# Mutating a minibinder against a CobB/CobQ-like protein

The target is a CobB/CobQ-like glutamine amidotransferase domain-containing protein.

Target sequence: MLQVHQQPVQRQRSQDLRHGGAWQGQPVTHRHAPFLQSVREAALRGLPIYAECGGLMFLGRELVDAQGHAYAMAGLLPLRTSMEGARLQLGYRRVRALADGPVLAEGEEARGHEFHYSRLEMLEEAPAAYEVLDQPGRLEGFRVGSVWASYIHLHFGHSPGMARRMVAIASSRARGR

Starting binder: MTKAEKLTEMLREEEKGKEGDMLIIAEDEDGNAVILARGKVVELSKDLDKFAEQIEDYLKSIQ

Every structure and outcome here is computed, and none has been confirmed by experiment.

## L23I + S45M

Problem: Is L23I + S45M a predicted upgrade?

Solution: No, a large downgrade. The binder's Leu23 sits in its first strand, with backbone hydrogen bonds to target Pro48 and Tyr50 and its side chain against Ile49. Isoleucine keeps all this and adds target Leu47. Binder position 45 only grazes target Trp23, before and after. These contacts don't explain the drop, and the start remains the parent sequence.

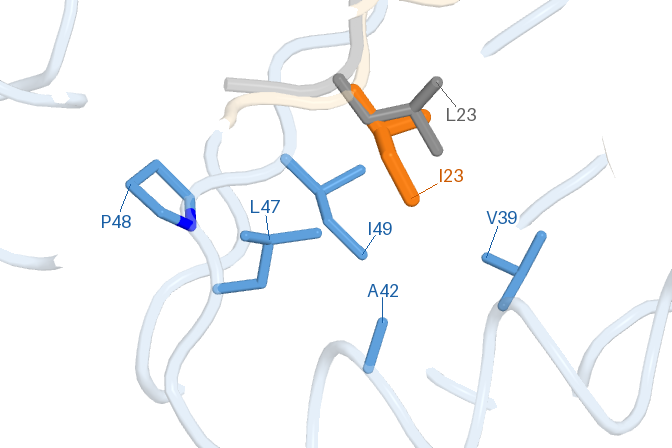
L23I near target Leu47, Pro48 and Ile49, with the old side chain gray, the new one orange and target residues blue. Each close-up shows one of several predicted models, with close polar atoms joined by dashes; the text follows the consensus of the predictions, so the two can differ.

## A52K

Problem: Is it true that A52K would leave predicted binding unaffected?

Solution: No, it would drop. Ala52, in the binder's second helix, rests on target Phe35. Lysine keeps that contact and reaches target His32, but its positive charge may sit poorly near target Arg31.

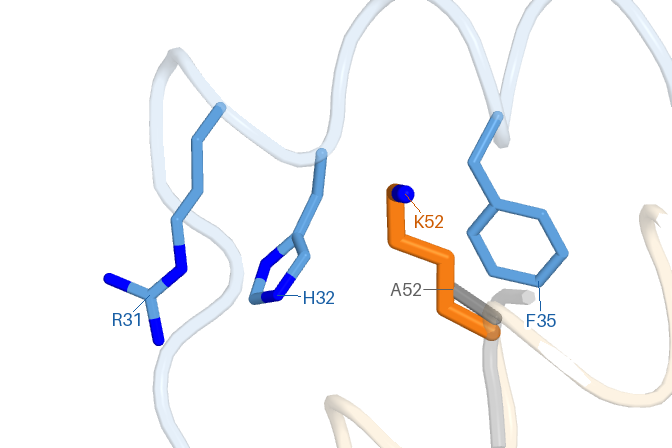
A52K with target Arg31, His32 and Phe35.

## K18P + K46E

Problem: Does K18P + K46E retain less predicted affinity than the parent sequence?

Solution: Yes, far less, and no reliable complex emerges. Both lysines lie in binder loops: Lys18 leans on target Val167, and Lys46 on target Arg18 and Gln24. Proline restricts the backbone and glutamate reverses a charge, so either could be responsible.

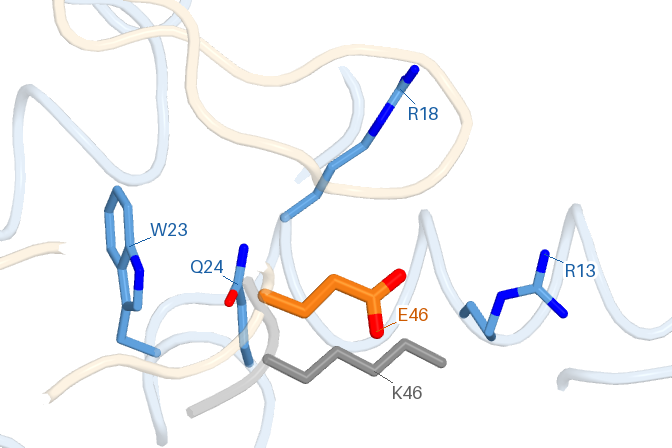
K46E with target Arg13, Arg18, Trp23 and Gln24.

## L23K + I55D

Problem: Does L23K + I55D leave modelled binding unchanged?

Solution: No, it goes down sharply, and the binder's placement becomes uncertain. In the parent sequence, Leu23 meets target Ile49 and Ile55 meets target Phe35. Putting charges into these greasy contacts probably costs too much in lost hydration.

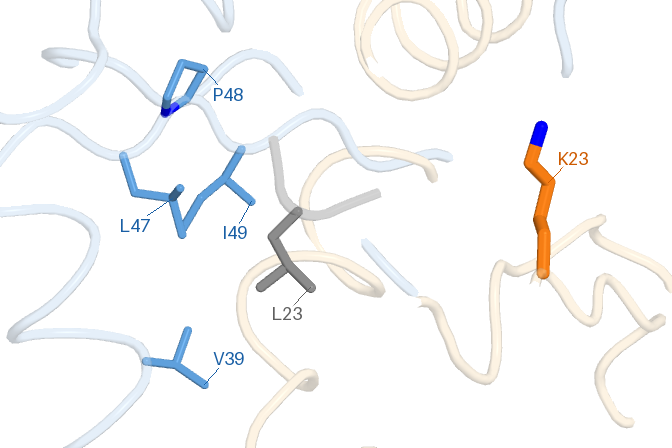
L23K laid onto the earlier pose, with target Val39, Leu47, Pro48 and Ile49.

## F51M

Problem: What does F51M do to predicted binding strength?

Solution: It decreases greatly, leaving no dependable pose. Phe51, in the binder's second helix, touches target Trp23 and Phe35. In this arrangement, flexible methionine may be a poor substitute for a flat ring among aromatic neighbors.

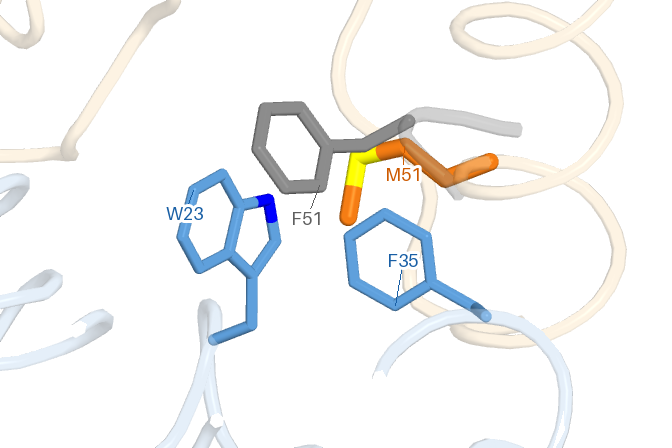
F51M laid onto the earlier pose, with target Trp23 and Phe35.

## E19R

Problem: Good or bad for predicted binding: E19R?

Solution: Very bad. The binder's loop residue Glu19 hydrogen-bonds to target Ser171 through its backbone, and arginine does the same. The charge flips, but the contacts offer no explanation for the loss.

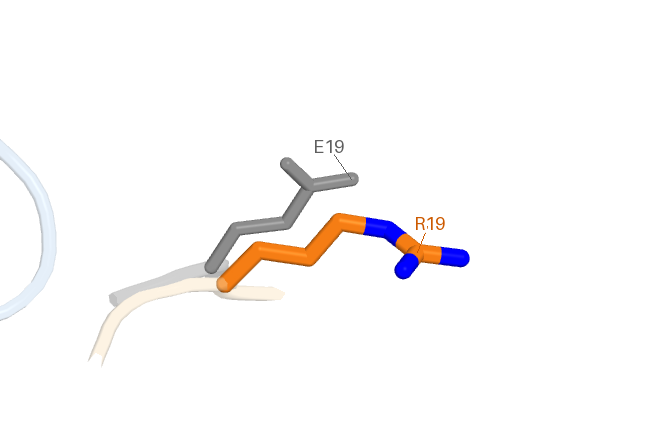
E19R, with no target residue close enough to draw.

## E27N + E29L

Problem: Is E27N + E29L an upgrade in the prediction?

Solution: No, more of a sidegrade. The binder's Glu27, in the first strand, and Glu29, in a loop, only skim the target. Asn27 gains a backbone hydrogen bond to target His153 and Leu29 meets target Phe115, while binder Ile62 leaves target Leu47. The changes may offset each other, and the parent sequence stays.

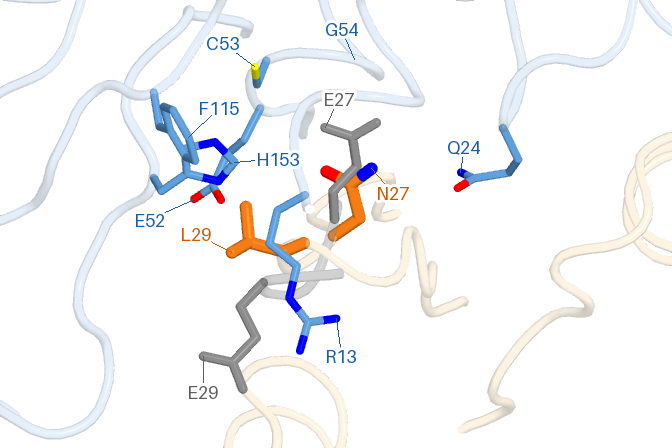
E27N + E29L with target residues including Gly54, Phe115 and His153.

## D30G + N32I

Problem: Is it true that D30G + N32I would leave computed binding unaffected?

Solution: No, it would rise, and this design becomes the parent sequence. Neither binder position holds a stable target contact, before or after. Elsewhere, binder Ile25 gains target Trp23, Glu27 gains Gly54 and Leu36 gains Val167, though Ile62 loses Leu47. Glycine suits tight turns and isoleucine favors strands, so the pair may help by settling the turn into the binder's second strand.

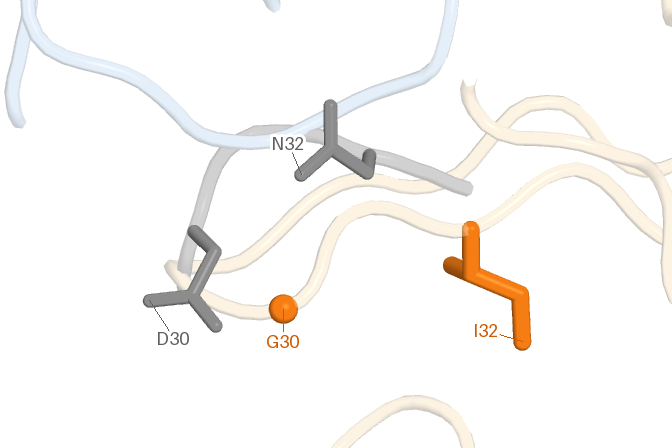
D30G + N32I with the old binder laid onto the new pose and no target residue near enough to draw.

## E27D

Problem: Does the E27D variant retain less predicted affinity than the parent sequence?

Solution: Yes, it retains less. The binder's Glu27 now reaches the backbone of target Gly54 with a side-chain hydrogen bond, while its own backbone bonds to target His153. Aspartate loses both, and binder Ile25 leaves target Ala51. With the same charge on a shorter side chain, reach is the likely problem in this pose.

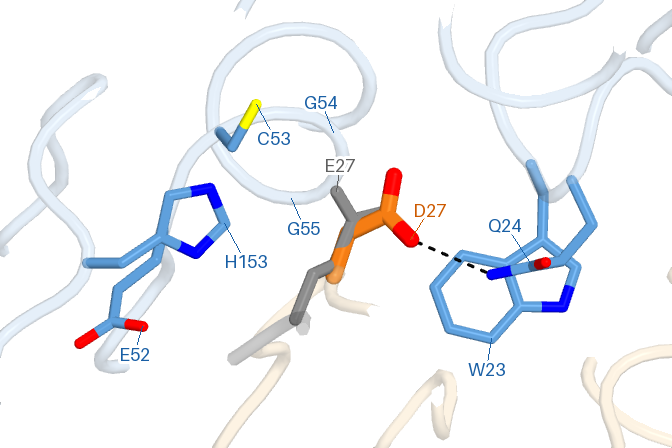
E27D with target residues including Glu52, Gly54 and His153.

## L7P + K18Q

Problem: Does L7P + K18Q leave predicted binding unchanged?

Solution: No, it goes down. Binder Pro7 still touches target Phe156, and Gln18 keeps target Val167 while adding a hydrogen bond to Ser171. However, the binder's first helix loses the salt bridge from Lys3 to target Glu52, and Met10 slips from target Ala163 to Pro160. Helix distortion by proline is plausible, though neither mutation is tested alone.

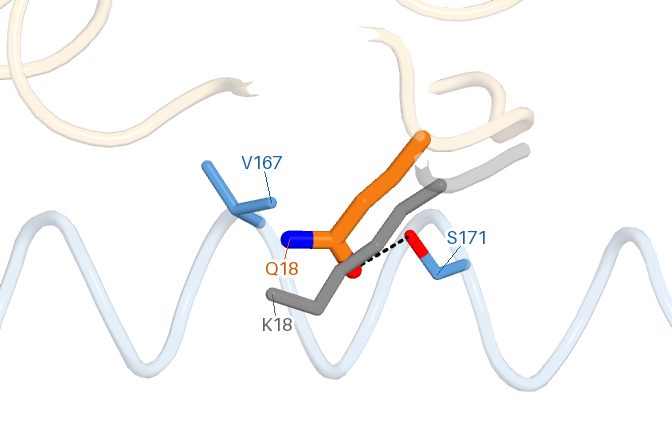
K18Q with target Val167 and Ser171.

## A26I + A37L

Problem: How does A26I + A37L affect modelled binding strength?

Solution: It increases, and both mutations join the parent sequence. The binder's Ala26 hardly reaches target Glu52, whereas isoleucine packs against it. Leu37, in the second strand, brushes target Val167 and Ala170. Binder Leu23 also gains target Val39 and Leu47, and Ile32 gains Gly54, although Ile25 loses Trp23, Ala51 and Phe58. The larger side chains may fill spare room and reseat the strands, but their shares can't be separated.

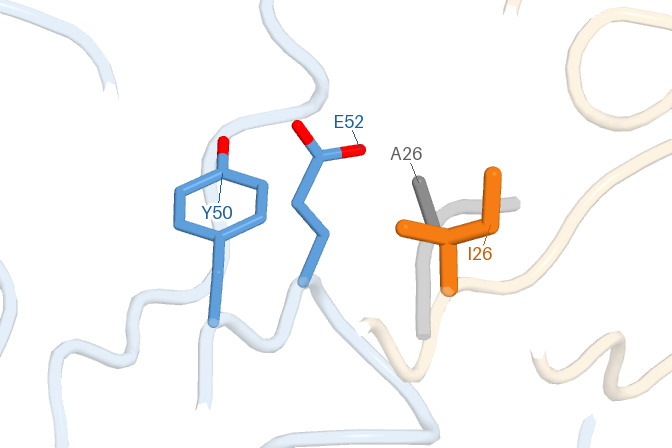
A26I with target Tyr50 and Glu52.

## L11E + L59V

Problem: Good or bad for computed binding: L11E + L59V?

Solution: Very bad, with no trustworthy pose. Leu11, in the binder's first helix, covers target Ala163 and Met166, while Leu59, in the second, lies against target Ala42 and Arg45. Glutamate brings charge to a nonpolar patch, and valine is shorter and less suited to helices. Either could undermine the interface.

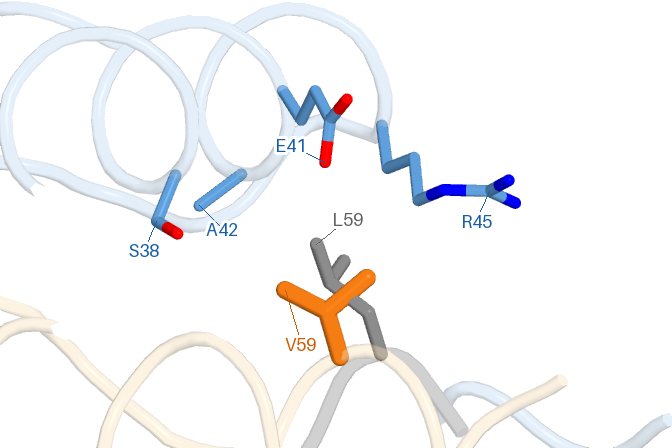
L59V with target Ser38, Glu41, Ala42 and Arg45.

## E19H + L23F

Problem: Is E19H + L23F a predicted upgrade?

Solution: No, roughly a sidegrade, so it is not kept. Binder His19 preserves the backbone bond to target Ser171. Phe23 keeps the strand pairing and target Leu47 and Ile49, but loses Val39. The site appears to accommodate an aromatic ring, at least in this pairing.

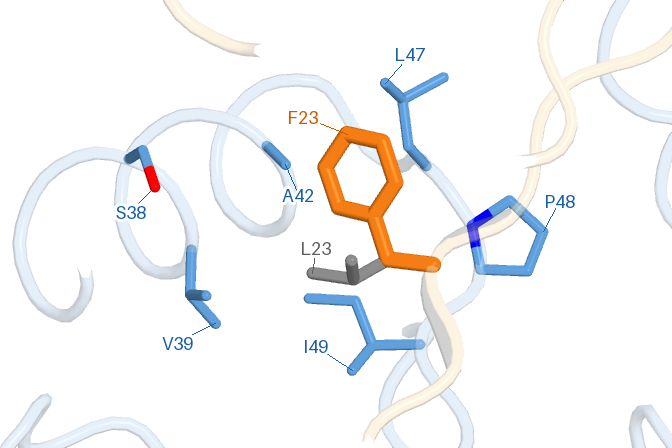
L23F with target residues including Val39, Leu47 and Ile49.

## L23K

Problem: Is it true that L23K alone would leave predicted binding unaffected?

Solution: No, it would drop steeply. The backbone pairing survives, but the binder's lysine abandons target Leu47 and Ile49 and lies against Ser38, Val39 and Ala42. Binder Glu27 also loses its bond to target His153. This isolated mutation suggests that the hydrophobic site tolerates a charge poorly.

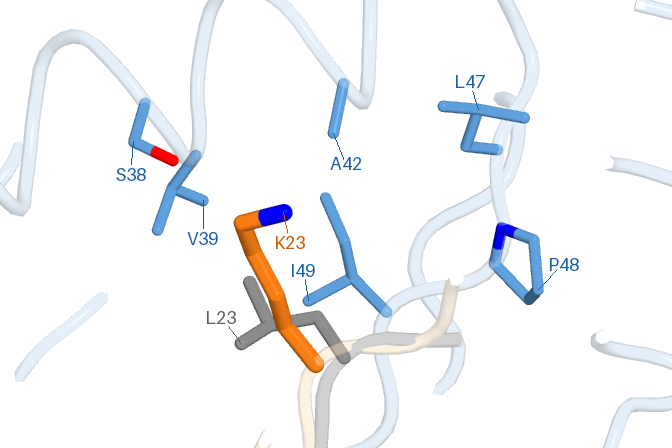
L23K with target Ser38, Val39, Ala42, Leu47, Pro48 and Ile49.

## E19Y

Problem: Does the E19Y variant retain less modelled affinity than the parent sequence?

Solution: No, it retains about the same, and the parent sequence stands. Binder position 19 trades its backbone bond to target Ser171 for packing against Val167. Neither that bond nor the negative charge seems essential.

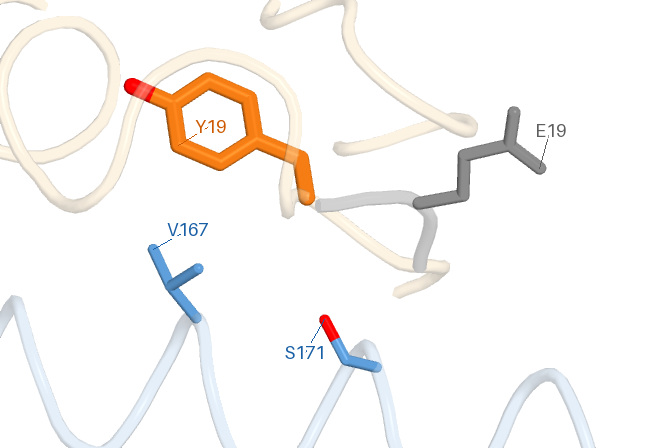
E19Y near target Val167 and Ser171, with the old binder laid onto the new pose.

## L37E + I62V

Problem: Does L37E + I62V leave computed binding unchanged?

Solution: No, it goes down. Binder position 37 loses its light touch on target Val167 and Ala170, and position 62, near the chain's end, lets go of target Arg175. The binder gains contacts with target Gln26, but Leu23 loses target Leu47 and Glu27 loses His153. Removing peripheral hydrophobic bulk may shift the whole pose.

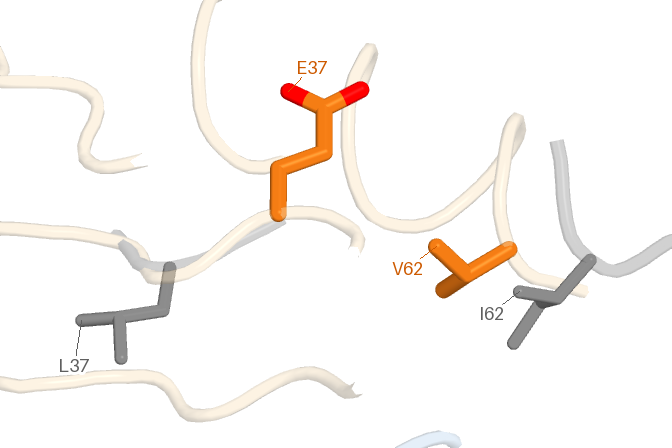
L37E + I62V with the old binder laid onto the new pose and no target residue within drawing range.

## F51M

Problem: What is the impact of F51M on predicted binding strength in the current parent sequence?

Solution: It increases, and the mutation is carried forward. The binder's Phe51 now packs against target Phe35 without Trp23, and methionine preserves that contact. The ring may be dispensable once Trp23 is no longer its partner, which would fit the earlier loss. The contacts don't explain the gain itself, since binder Met10 loses target Phe156 and Glu27 loses its packing on Gly54.

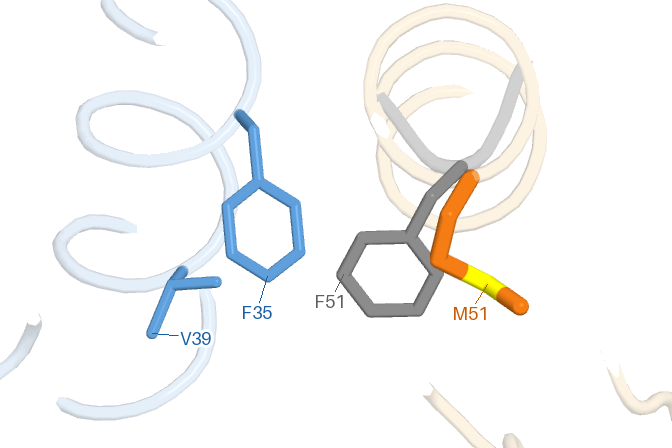
F51M with target Phe35 and Val39.

## G17D + L48P

Problem: Good or bad for predicted binding: G17D + L48P?

Solution: Very bad. Binder loop position 17 has no lasting target contact either way. Leu48, in the second helix, packs against target His32, Phe35 and Phe58, and proline gives all of this up. Binder Ile25 also leaves target Phe35. Lost packing is a likely cause, though replacing glycine could strain the loop too.

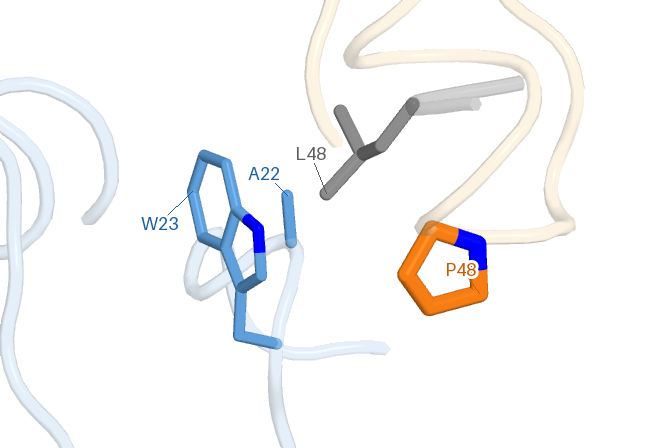
L48P near target Ala22 and Trp23, with the old binder laid onto the new pose.

## E14Q

Problem: Is E14Q an upgrade for modelled binding?

Solution: No, a downgrade. Glu14, in the binder's first helix, forms a salt bridge with target Arg164. Glutamine still packs against target Ala163, Arg164 and Val167 but loses the bridge, and binder Ile25 leaves target Phe35. Because the two side chains are so similar in shape, the charge probably matters.

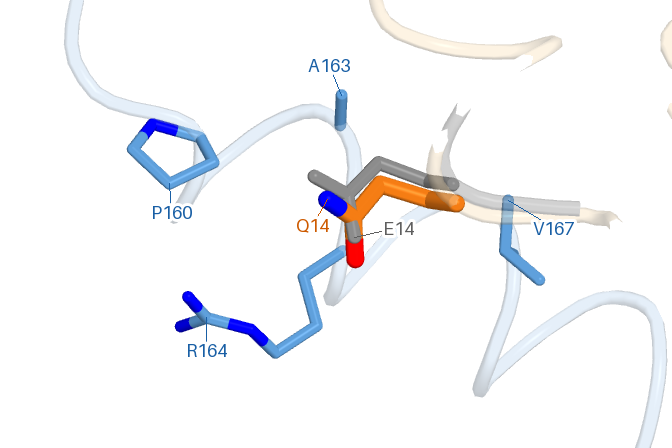
E14Q with target Pro160, Ala163, Arg164 and Val167.

## What this target wants

The best design carries A26I + D30G + N32I + A37L + F51M. It has a confidently modelled interface and is predicted to bind far better than the start.

Final binder: MTKAEKLTEMLREEEKGKEGDMLIIIEDEGGIAVILLRGKVVELSKDLDKMAEQIEDYLKSIQ

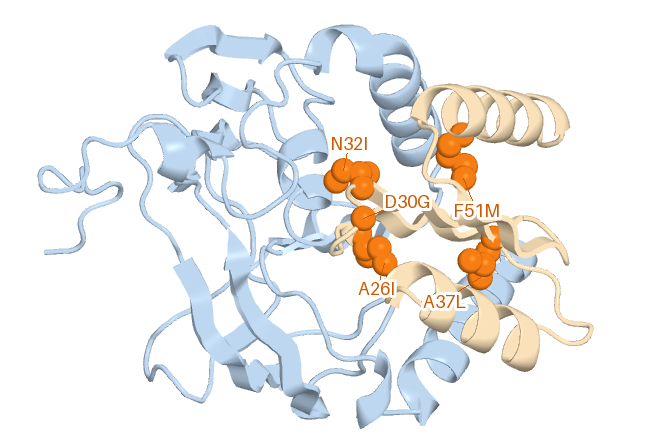
The final complex, with the target pale blue, the binder pale orange and side chains that differ from the start as orange spheres.

The predictions favor a binder strand that pairs through Leu23 and Ile25 with the backbone of target Pro48, Tyr50 and Glu52. Binder position 23 suits leucine, or perhaps phenylalanine, against target Leu47 and Ile49. Glu27 supplies the reach to target Gly54. Gly30 with Ile32, and Ile26 with Leu37, are favored as pairs.

The binder's helices flank this strand. In the first, nonpolar Leu7, Met10 and Leu11 cover target Phe156, Ala163 and Met166, while Lys3 and Glu14 pair with the opposite charges of target Glu52 and Arg164. In the second, hydrophobic Leu48, Met51 and Ile55 surround target Phe35, with a small alanine preferred to lysine at 52, and Leu59 rests against target Ala42.

The predictions disfavor lysine at binder position 23, arginine at 19, aspartate at 27 and glutamine at 14. Prolines and other charges at hydrophobic contacts also look risky, though that evidence comes from paired mutations. Position 51 depends on context, with methionine favored only in the later parent sequence.